Mutations in a minibinder against a Halieaceae putative zinc protease domain

The binder covered a surface made mostly of strands, where several arginines and a lysine lay among a few hydrophobic side chains. This surface belonged to a putative ATP-dependent zinc protease domain-containing protein from Halieaceae. All structures and outcomes here came from prediction, and no affinity was measured.

Target sequence: MVTRHKALAALLPGLLVAACSSTPVEPPAVAEERVCPPVPVVECPVCDARACPAPPVVEKVITRTVPAPAPVPLRAGKLNLPVIGSEEWATVEPPGLELKARIDTGSDVTVLTVQNLRQFEKDGQRFVMFDLSGAESEQPVEVETPVERRLMIKRRDGSSERRYIVQLWLTIGDSRSLIDVALSERDESEFPLQVGRNFLTDVAIVDVGQRYLAD

Starting binder, 92 residues: RIRELLERLEREGKGEVVDHFLEVFMEFEGISEDNADEAIDRFDRLAEGDEEFGEQTEELIEDYADGYVRDKEDFREEFLMIYEDYLRRRRR

Predicted starting complex, target first:
Amino acid sequence: MVTRHKALAALLPGLLVAACSSTPVEPPAVAEERVCPPVPVVECPVCDARACPAPPVVEKVITRTVPAPAPVPLRAGKLNLPVIGSEEWATVEPPGLELKARIDTGSDVTVLTVQNLRQFEKDGQRFVMFDLSGAESEQPVEVETPVERRLMIKRRDGSSERRYIVQLWLTIGDSRSLIDVALSERDESEFPLQVGRNFLTDVAIVDVGQRYLAD
Amino acid sequence: RIRELLERLEREGKGEVVDHFLEVFMEFEGISEDNADEAIDRFDRLAEGDEEFGEQTEELIEDYADGYVRDKEDFREEFLMIYEDYLRRRRR
């Protein structure tokens, strides 16, 4: 029958290829049986094993492509906290802007680098206004927020500088916290945000050898 | 100069701010606790000789009085920084 012979003709590659015993038929499907790593394996297609992976004899070839490193744990520690890297994307609210952040377990405080920082008063309460630029935004966003505190910070050159402390929401991965943030106008690195222990404690575990795990 | 600020804060009911500043300053300068007038006069002399010291200290007192310094310990630590900067400048 036409259909069966076409299926059997397709068998010519395999079964059908067995049927391609006639001179002109090359047994292409037969190749599968012989292609198995030609260890005297009785069941030709057994090599579905494929197996190549399990038998140690071959792994050199595969491992020439380098064994995959063990996956970095997504969570760890006694509280089963998310694991984050030494650098992460963090969202700051206000204004809802995503910034590159350096994760600094050696610092008690979180520092945000801003531009055009200025104070004003509204109804007897102190506010600050400043500009932030996101990594993908070409236009700065102006932020206005109440001052929480002021703090004197000793600089490396021995001089002192008073910084404004504000409260901002910080989100890294699925972790969101309202924290105190010290404002700085010094542009010292590509990281506008430096996240300290006041965010990290009981919130995340840091793998210093990795970056951008919380994406 | 500092006397006027301190007297204003007393009138505003912020005498605890005044008392704490004087306590800390007298401790750092080695002035007896019962000599607050001497402390005030000494501060004015130091501030006359170092305008930055005077300005930073008055700003800190105002910030504390307005509730922008968390507590007594933070006030003391910040004043220590101001005072150490002053001592460093004077050493020359």

In the starting model, the binder's helix 4 presented Glu59, Asp63 and Asp66 to a cluster formed by target Arg126, Arg150 and Arg162. Binder Tyr68, in the following loop, lay along a target strand, while Glu78, Met81 and Ile82 of helix 5 gathered around target Met152. Each mutant was made from, and compared with, the best design so far, called the parent.

The first mutant changed Arg70 to Gly and Glu78 to Gln, and computed binding went up. Arg70, in the loop, had held its positive charge near target Arg149, so glycine may have relieved a repulsion. Gln78 gave up a salt bridge to target Arg162 but still rested against Leu151 and Met152 and hydrogen-bonded to the Met152 backbone. Both mutations were carried forward, their separate effects unknown.

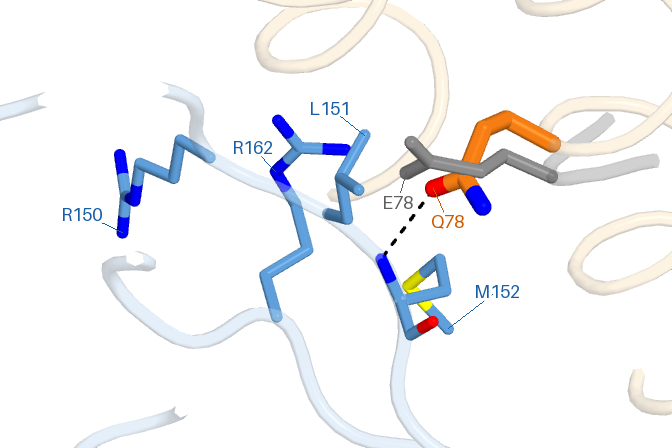
Glu78 to Gln near target Leu151, Met152 and Arg162, with the old side chain gray, the new one orange and target residues blue. Throughout, dashed lines are the polar contacts of just the one model drawn; the description keeps to bonds found in a majority of the models.

Glu62 to Thr with Arg92 to Gln made the design more likely to bind, by the model. Position 62, on helix 4, only grazed target Arg126 before and after, and position 92, at the end of the chain, had no lasting contact. The contacts did not explain the gain. This mutant became the parent.

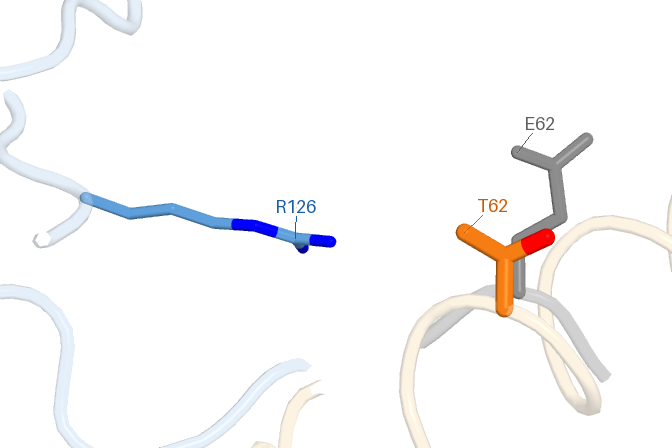
Glu62 to Thr beside target Arg126.

With Phe28 to Glu, Asp37 to Glu and Asp44 to Glu, computed binding rose again. None of these positions on helices 2 and 3 engaged the target, although binder Val69 newly settled against target Leu151. The extra negative charge may have suited so basic a surface, but no direct contact showed this. All three mutations passed into the new parent.

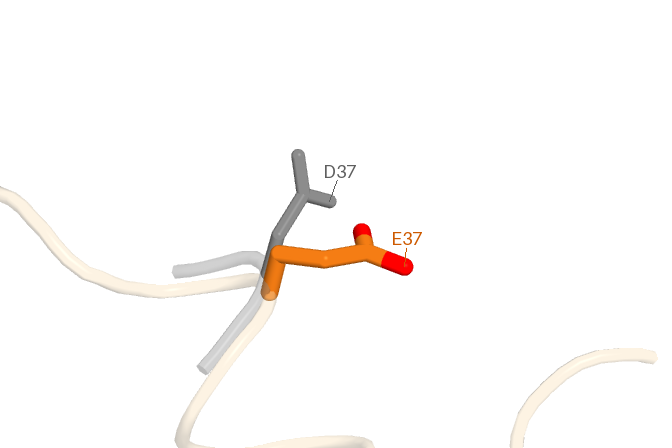
Asp37 to Glu, with no target residue near enough to draw.

Glu44 to Asp, Glu55 to Arg and Gly70 to Arg lowered computed binding, and the parent stayed. Positions 44 and 55 had no steady partner, while Arg70 pressed against target Arg149, possibly restoring a repulsion. Binder Gln56 lost its packing on target Met152 and its hydrogen bonds to Arg162, although binder Leu60 and Gln78 picked up contacts with that arginine.

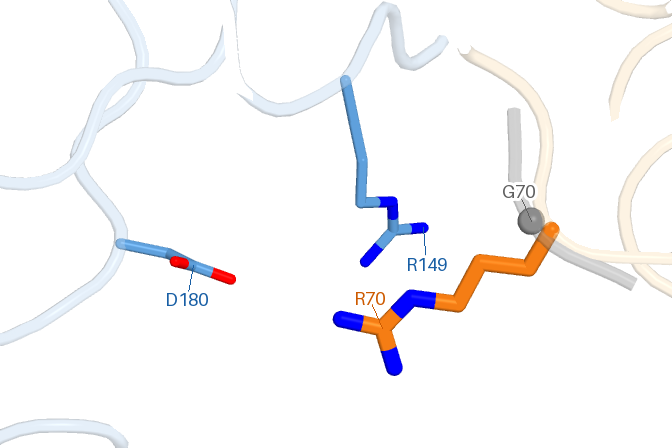
Gly70 to Arg with target Arg149 and Asp180.

Met81 to Asn together with Arg88 to His sent computed binding sharply down. Met81 had lain across target Met152, Ile153 and Lys154, whereas the shorter, polar asparagine only brushed the surface. His88 no longer sat near target Lys154 as Arg88 had. The binder shifted, and its Asp63 lost the salt bridge to target Arg150. Lost hydrophobic packing was a plausible cause, and neither mutation was kept.

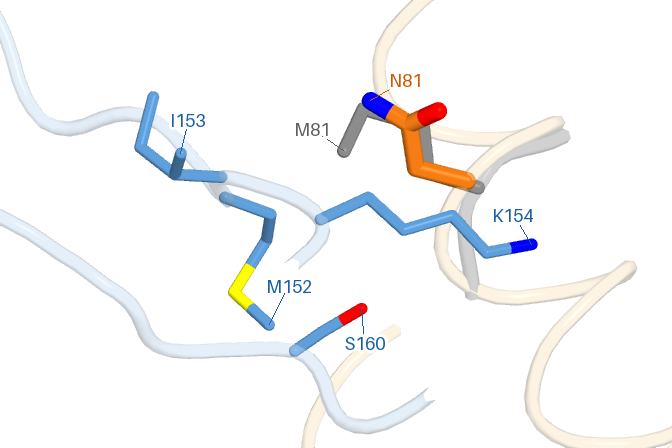
Met81 to Asn among target Met152, Ile153, Lys154 and Ser160.

The mutant carrying Asp63 to His and Arg88 to Gly was far less likely to bind, by the model, and was dropped. It could not be placed reliably on the target, so its contacts were unknown. In the parent, Asp63 formed salt bridges with target Arg126, Arg150 and Arg162, a role that a mostly neutral histidine would probably fill poorly.

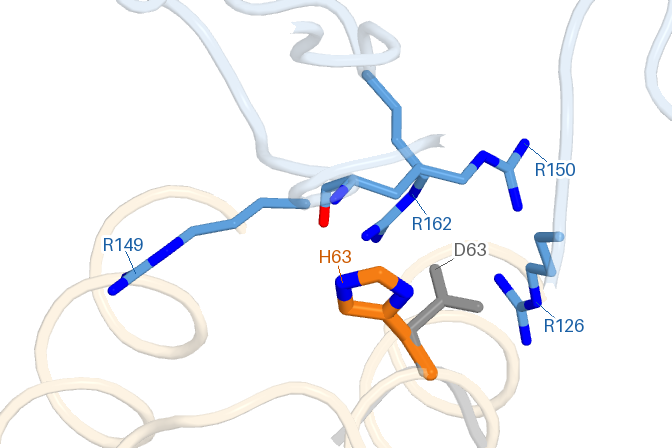
Asp63 to His, laid onto the parent's pose, with target Arg126, Arg150 and Arg162.

Computed binding fell steeply with Asp63 to Gln and Val69 to Trp, and the parent was retained. The binder's placement was again uncertain. Glutamine could offer the arginine cluster hydrogen bonds but no charge. Tryptophan may also have been too bulky where Val69 had fitted against target Leu151 and made a backbone hydrogen bond to Arg149.

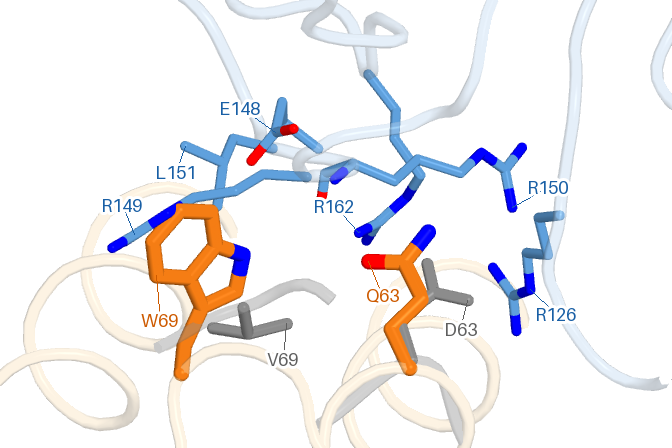
Asp63 to Gln and Val69 to Trp, laid onto the parent's pose, near target Arg126, Arg150, Leu151 and Arg162.

Glu37 to Asp, Thr62 to Glu and Gly70 to Arg, all returns to starting residues, greatly reduced computed binding and were discarded. Position 37 stayed clear of the target and position 62 still hardly reached it. Arg70 again crowded target Arg149, and binder Gln56 again let go of target Met152 and Arg162. The repeated pattern implicated Arg70, though it was never changed alone.

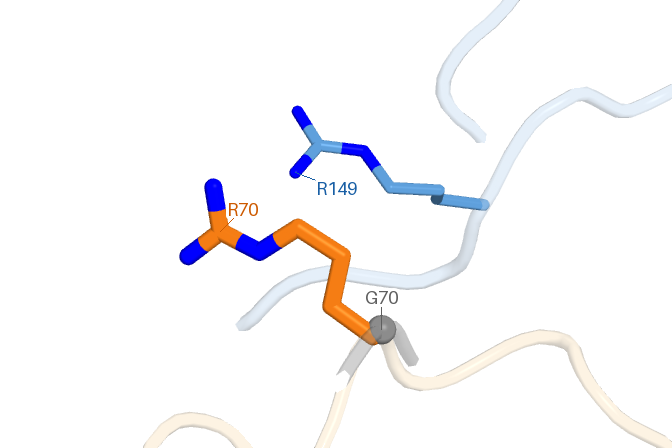
Gly70 to Arg beside target Arg149.

Changing Tyr68 to Glu and Val69 to Leu left the design much less likely to bind, by the model. No dependable arrangement emerged, and the mutant was set aside. Tyr68 had packed against target Arg126, Val147 and Arg149 and hydrogen-bonded to the backbones of Arg126 and Arg150. Glutamate complemented the local charge but presumably could not replace the broad aromatic ring.

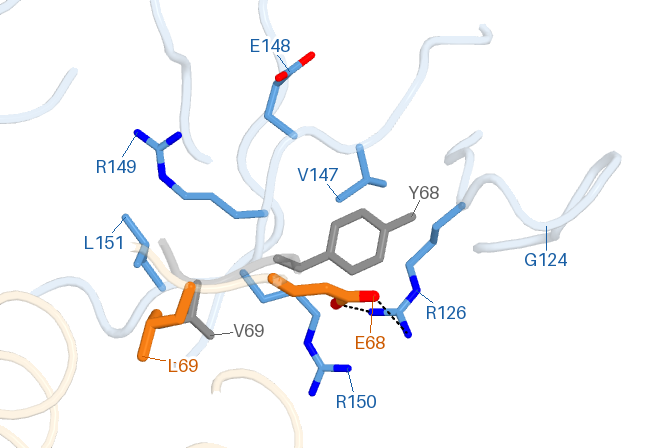
Tyr68 to Glu and Val69 to Leu with target Arg126, Val147, Arg149 and Leu151.

Under Asp19 to Gly and Arg88 to His, computed binding went down, so the parent stood. Position 19 had no steady target contact, and His88 removed a positive charge from beside target Lys154, which might have been expected to help. Yet binder Gln56 lost its hydrogen bonds to target Arg162, and binder Met81 came away from target Ile153. Glycine may have loosened helix 2, but the cause remained unclear.

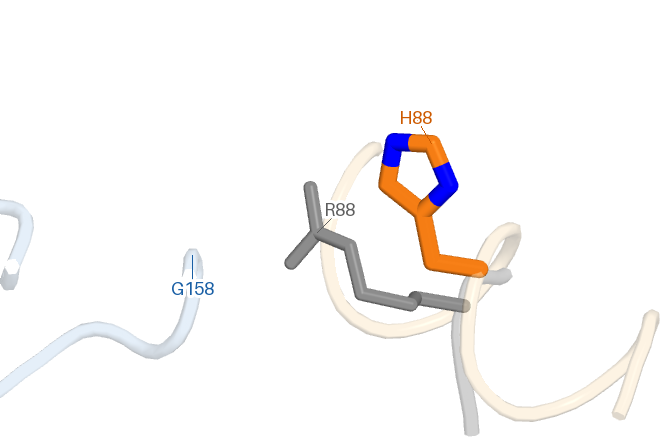
Arg88 to His near target Gly158.

Gln56 to Glu, Tyr68 to Glu and Arg76 to Lys brought a large drop in computed binding and were not kept. The model gave no trustworthy complex. Arg76 had lacked a regular target partner, so the likelier causes were the missing tyrosine ring or a disturbance where Gln56 had met target Met152 and Arg162. Added negative charge evidently did not compensate.

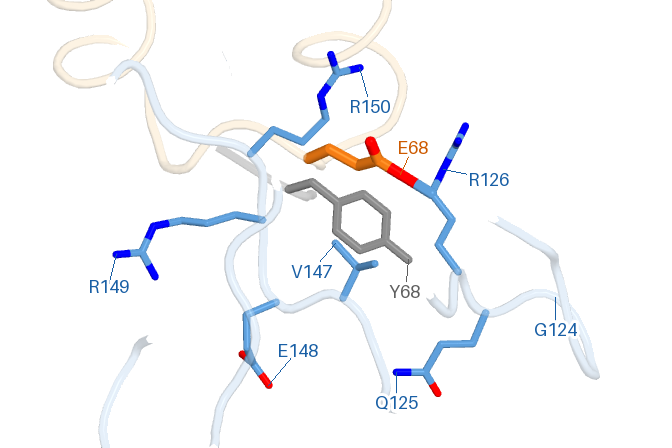
Tyr68 to Glu among target Arg126, Val147, Arg149 and Arg150.

The model rated Phe53 to Tyr, Gln56 to Phe and Asp66 to Glu as a combination far less likely to bind, and it was rejected. Tyr53 stayed off the interface, and Glu66 preserved the salt bridge to target Arg126. Phe56 leaned on target Met152 and Arg162 without glutamine's hydrogen bonds. The binder moved, perhaps to accommodate the ring, and its Val69, Met81 and Asp85 lost contacts with target Leu151, Ile153 and Ser160, respectively.

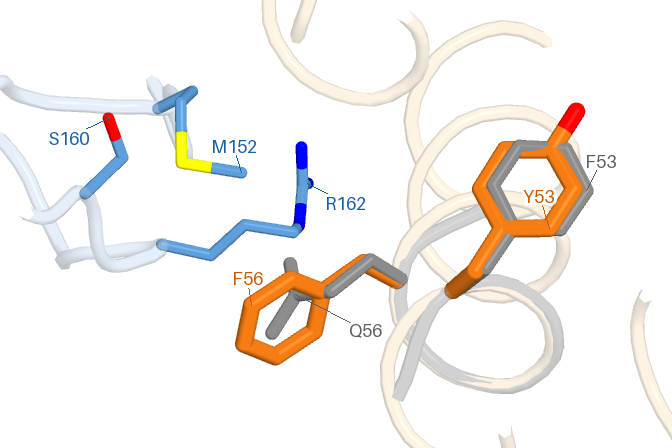
Gln56 to Phe and Phe53 to Tyr, with the parent laid onto the new pose, near target Met152, Ser160 and Arg162.

Gln56 to Phe, Asp74 to Glu and Met81 to Glu cut computed binding severely, leaving the parent in place. Glu74 kept the salt bridge to target Arg149, but Phe56 only skimmed target Ser160 and Glu81 scarcely reached Lys154. Both positions had thus left target Met152, which probably mattered. Binder Val69 also lost its hold on target Arg149 and Leu151.

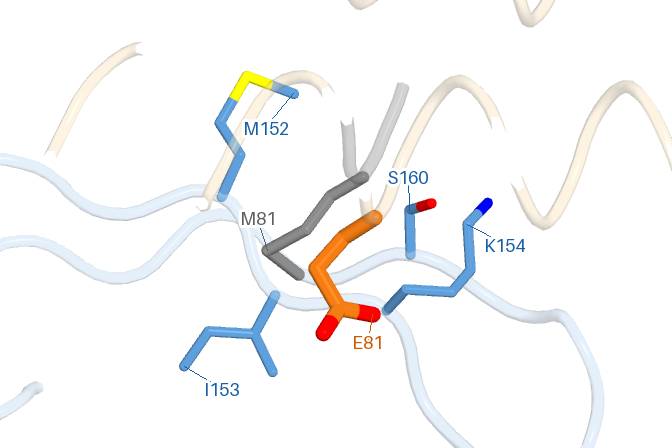
Met81 to Glu with target Met152, Ile153, Lys154 and Ser160.

With Glu59 to Gln, Asp63 to Gln and Tyr68 to Phe, computed binding went far down and the mutant was abandoned. Its position on the target was unresolved. The glutamines removed charges that had paired with target Arg150 and Arg162, and for Asp63 also Arg126. Phenylalanine kept the ring but lacked the hydroxyl that likely bonded to the target's Arg126 backbone. These losses could not be separated.

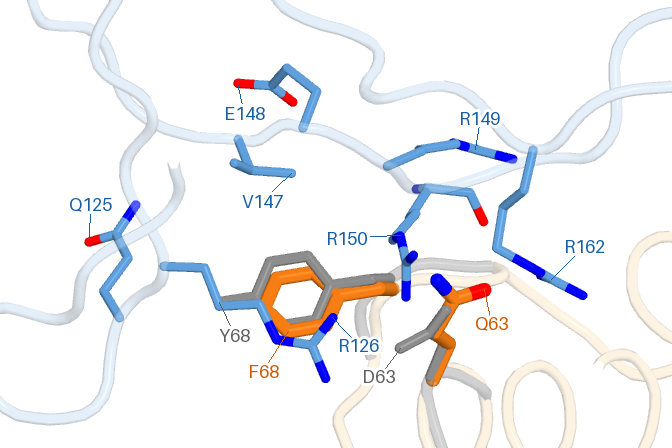
Tyr68 to Phe and Asp63 to Gln, laid onto the parent's pose, with target Arg126, Val147, Arg150 and Arg162.

Gln78 to Gly plus Met81 to Glu made binding much less likely, by the model, and neither was adopted. No convincing placement was found. Both original side chains had covered the target strand around Met152. Glycine left nothing to pack there and could have weakened helix 5, while glutamate put a charge at a largely hydrophobic contact.

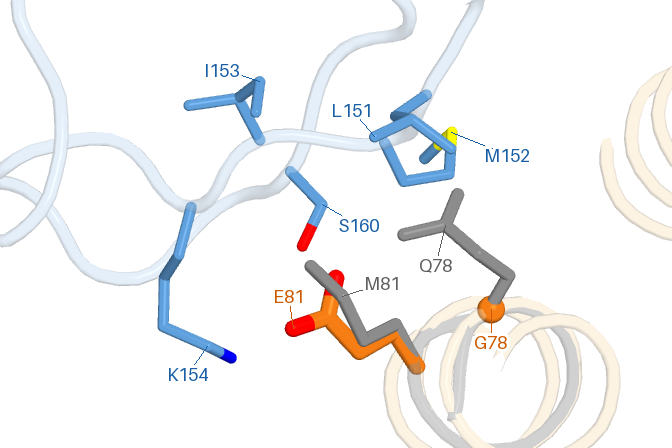
Met81 to Glu and Gln78 to Gly, laid onto the parent's pose, along target Leu151, Met152, Ile153 and Lys154.

Computed binding dropped heavily after Glu59 to Tyr and Leu60 to Tyr, and the parent remained. Tyr59 lay against target Arg162 in place of salt bridges to Arg150 and Arg162, and Tyr60 found no stable partner. Binder Asp63 also lost its bridge to target Arg150. New hydrogen bonds from helix 5 to the target backbone at Gly158 and Ser160 apparently could not offset the lost charge pairing.

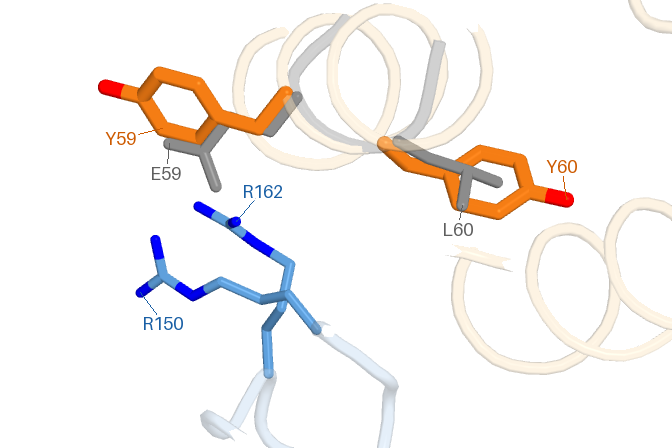
Glu59 to Tyr and Leu60 to Tyr near target Arg150 and Arg162.

Tyr68 to Val and Asp74 to Gly gave a mutant far less likely to bind, by the model, and it was not carried forward. Its docking was too uncertain to read. Valine was probably too small to span target Arg126, Val147 and Arg149 as tyrosine had, and glycine removed the acid that had paired with target Arg149.

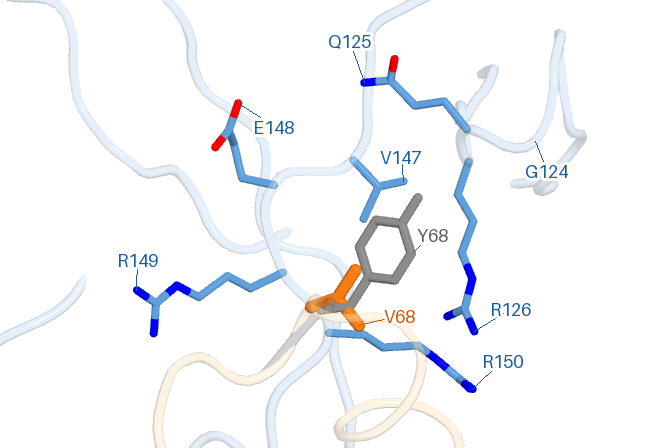
Tyr68 to Val, laid onto the parent's pose, with target Arg126, Val147 and Arg149.

The best design overall was the third mutant, with computed binding far above that of the start. It carried Phe28 to Glu, Asp37 to Glu, Asp44 to Glu, Glu62 to Thr, Arg70 to Gly, Glu78 to Gln and Arg92 to Gln.

Final sequence: RIRELLERLEREGKGEVVDHFLEVFMEEEGISEDNAEEAIDRFERLAEGDEEFGEQTEELITDYADGYVGDKEDFREQFLMIYEDYLRRRRQ

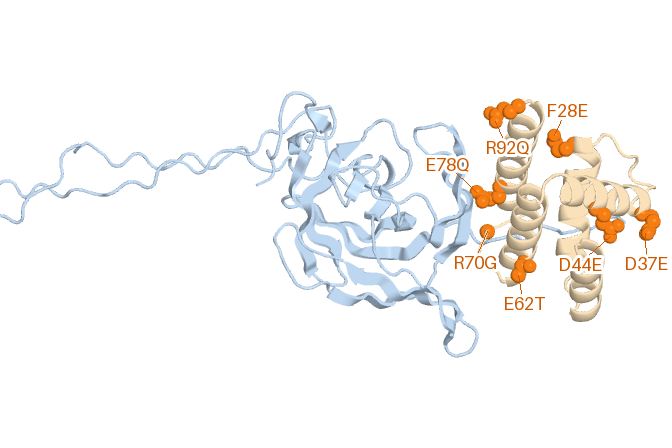
The whole final complex, with the target pale blue, the binder pale orange and side chains that differ from the start as orange spheres.

The predictions favored a binder that met the target's arginines with well-placed acids: Glu59, Asp63 and Asp66 facing the cluster of target Arg126, Arg150 and Arg162, and Asp74 facing target Arg149. In the binder's loop they favored a tyrosine at 68, able both to pack and to hydrogen-bond, followed by compact Val69 and Gly70. Around target Met152 they favored uncharged binder side chains, with Met81 and Ile82 supplying hydrophobic packing and Gln56 and Gln78 adding hydrogen bonds, while nearby Asp85 bonded to target Ser160.

Because mutations always came in groups, these preferences remained inferences. The model disfavored designs that neutralized binder positions 59 or 63, replaced Tyr68, made position 81 polar, or put phenylalanine at 56 or arginine at 70. Every mutant that replaced Arg88 also fared worse, so removing a nearby like charge did not by itself guarantee higher computed binding.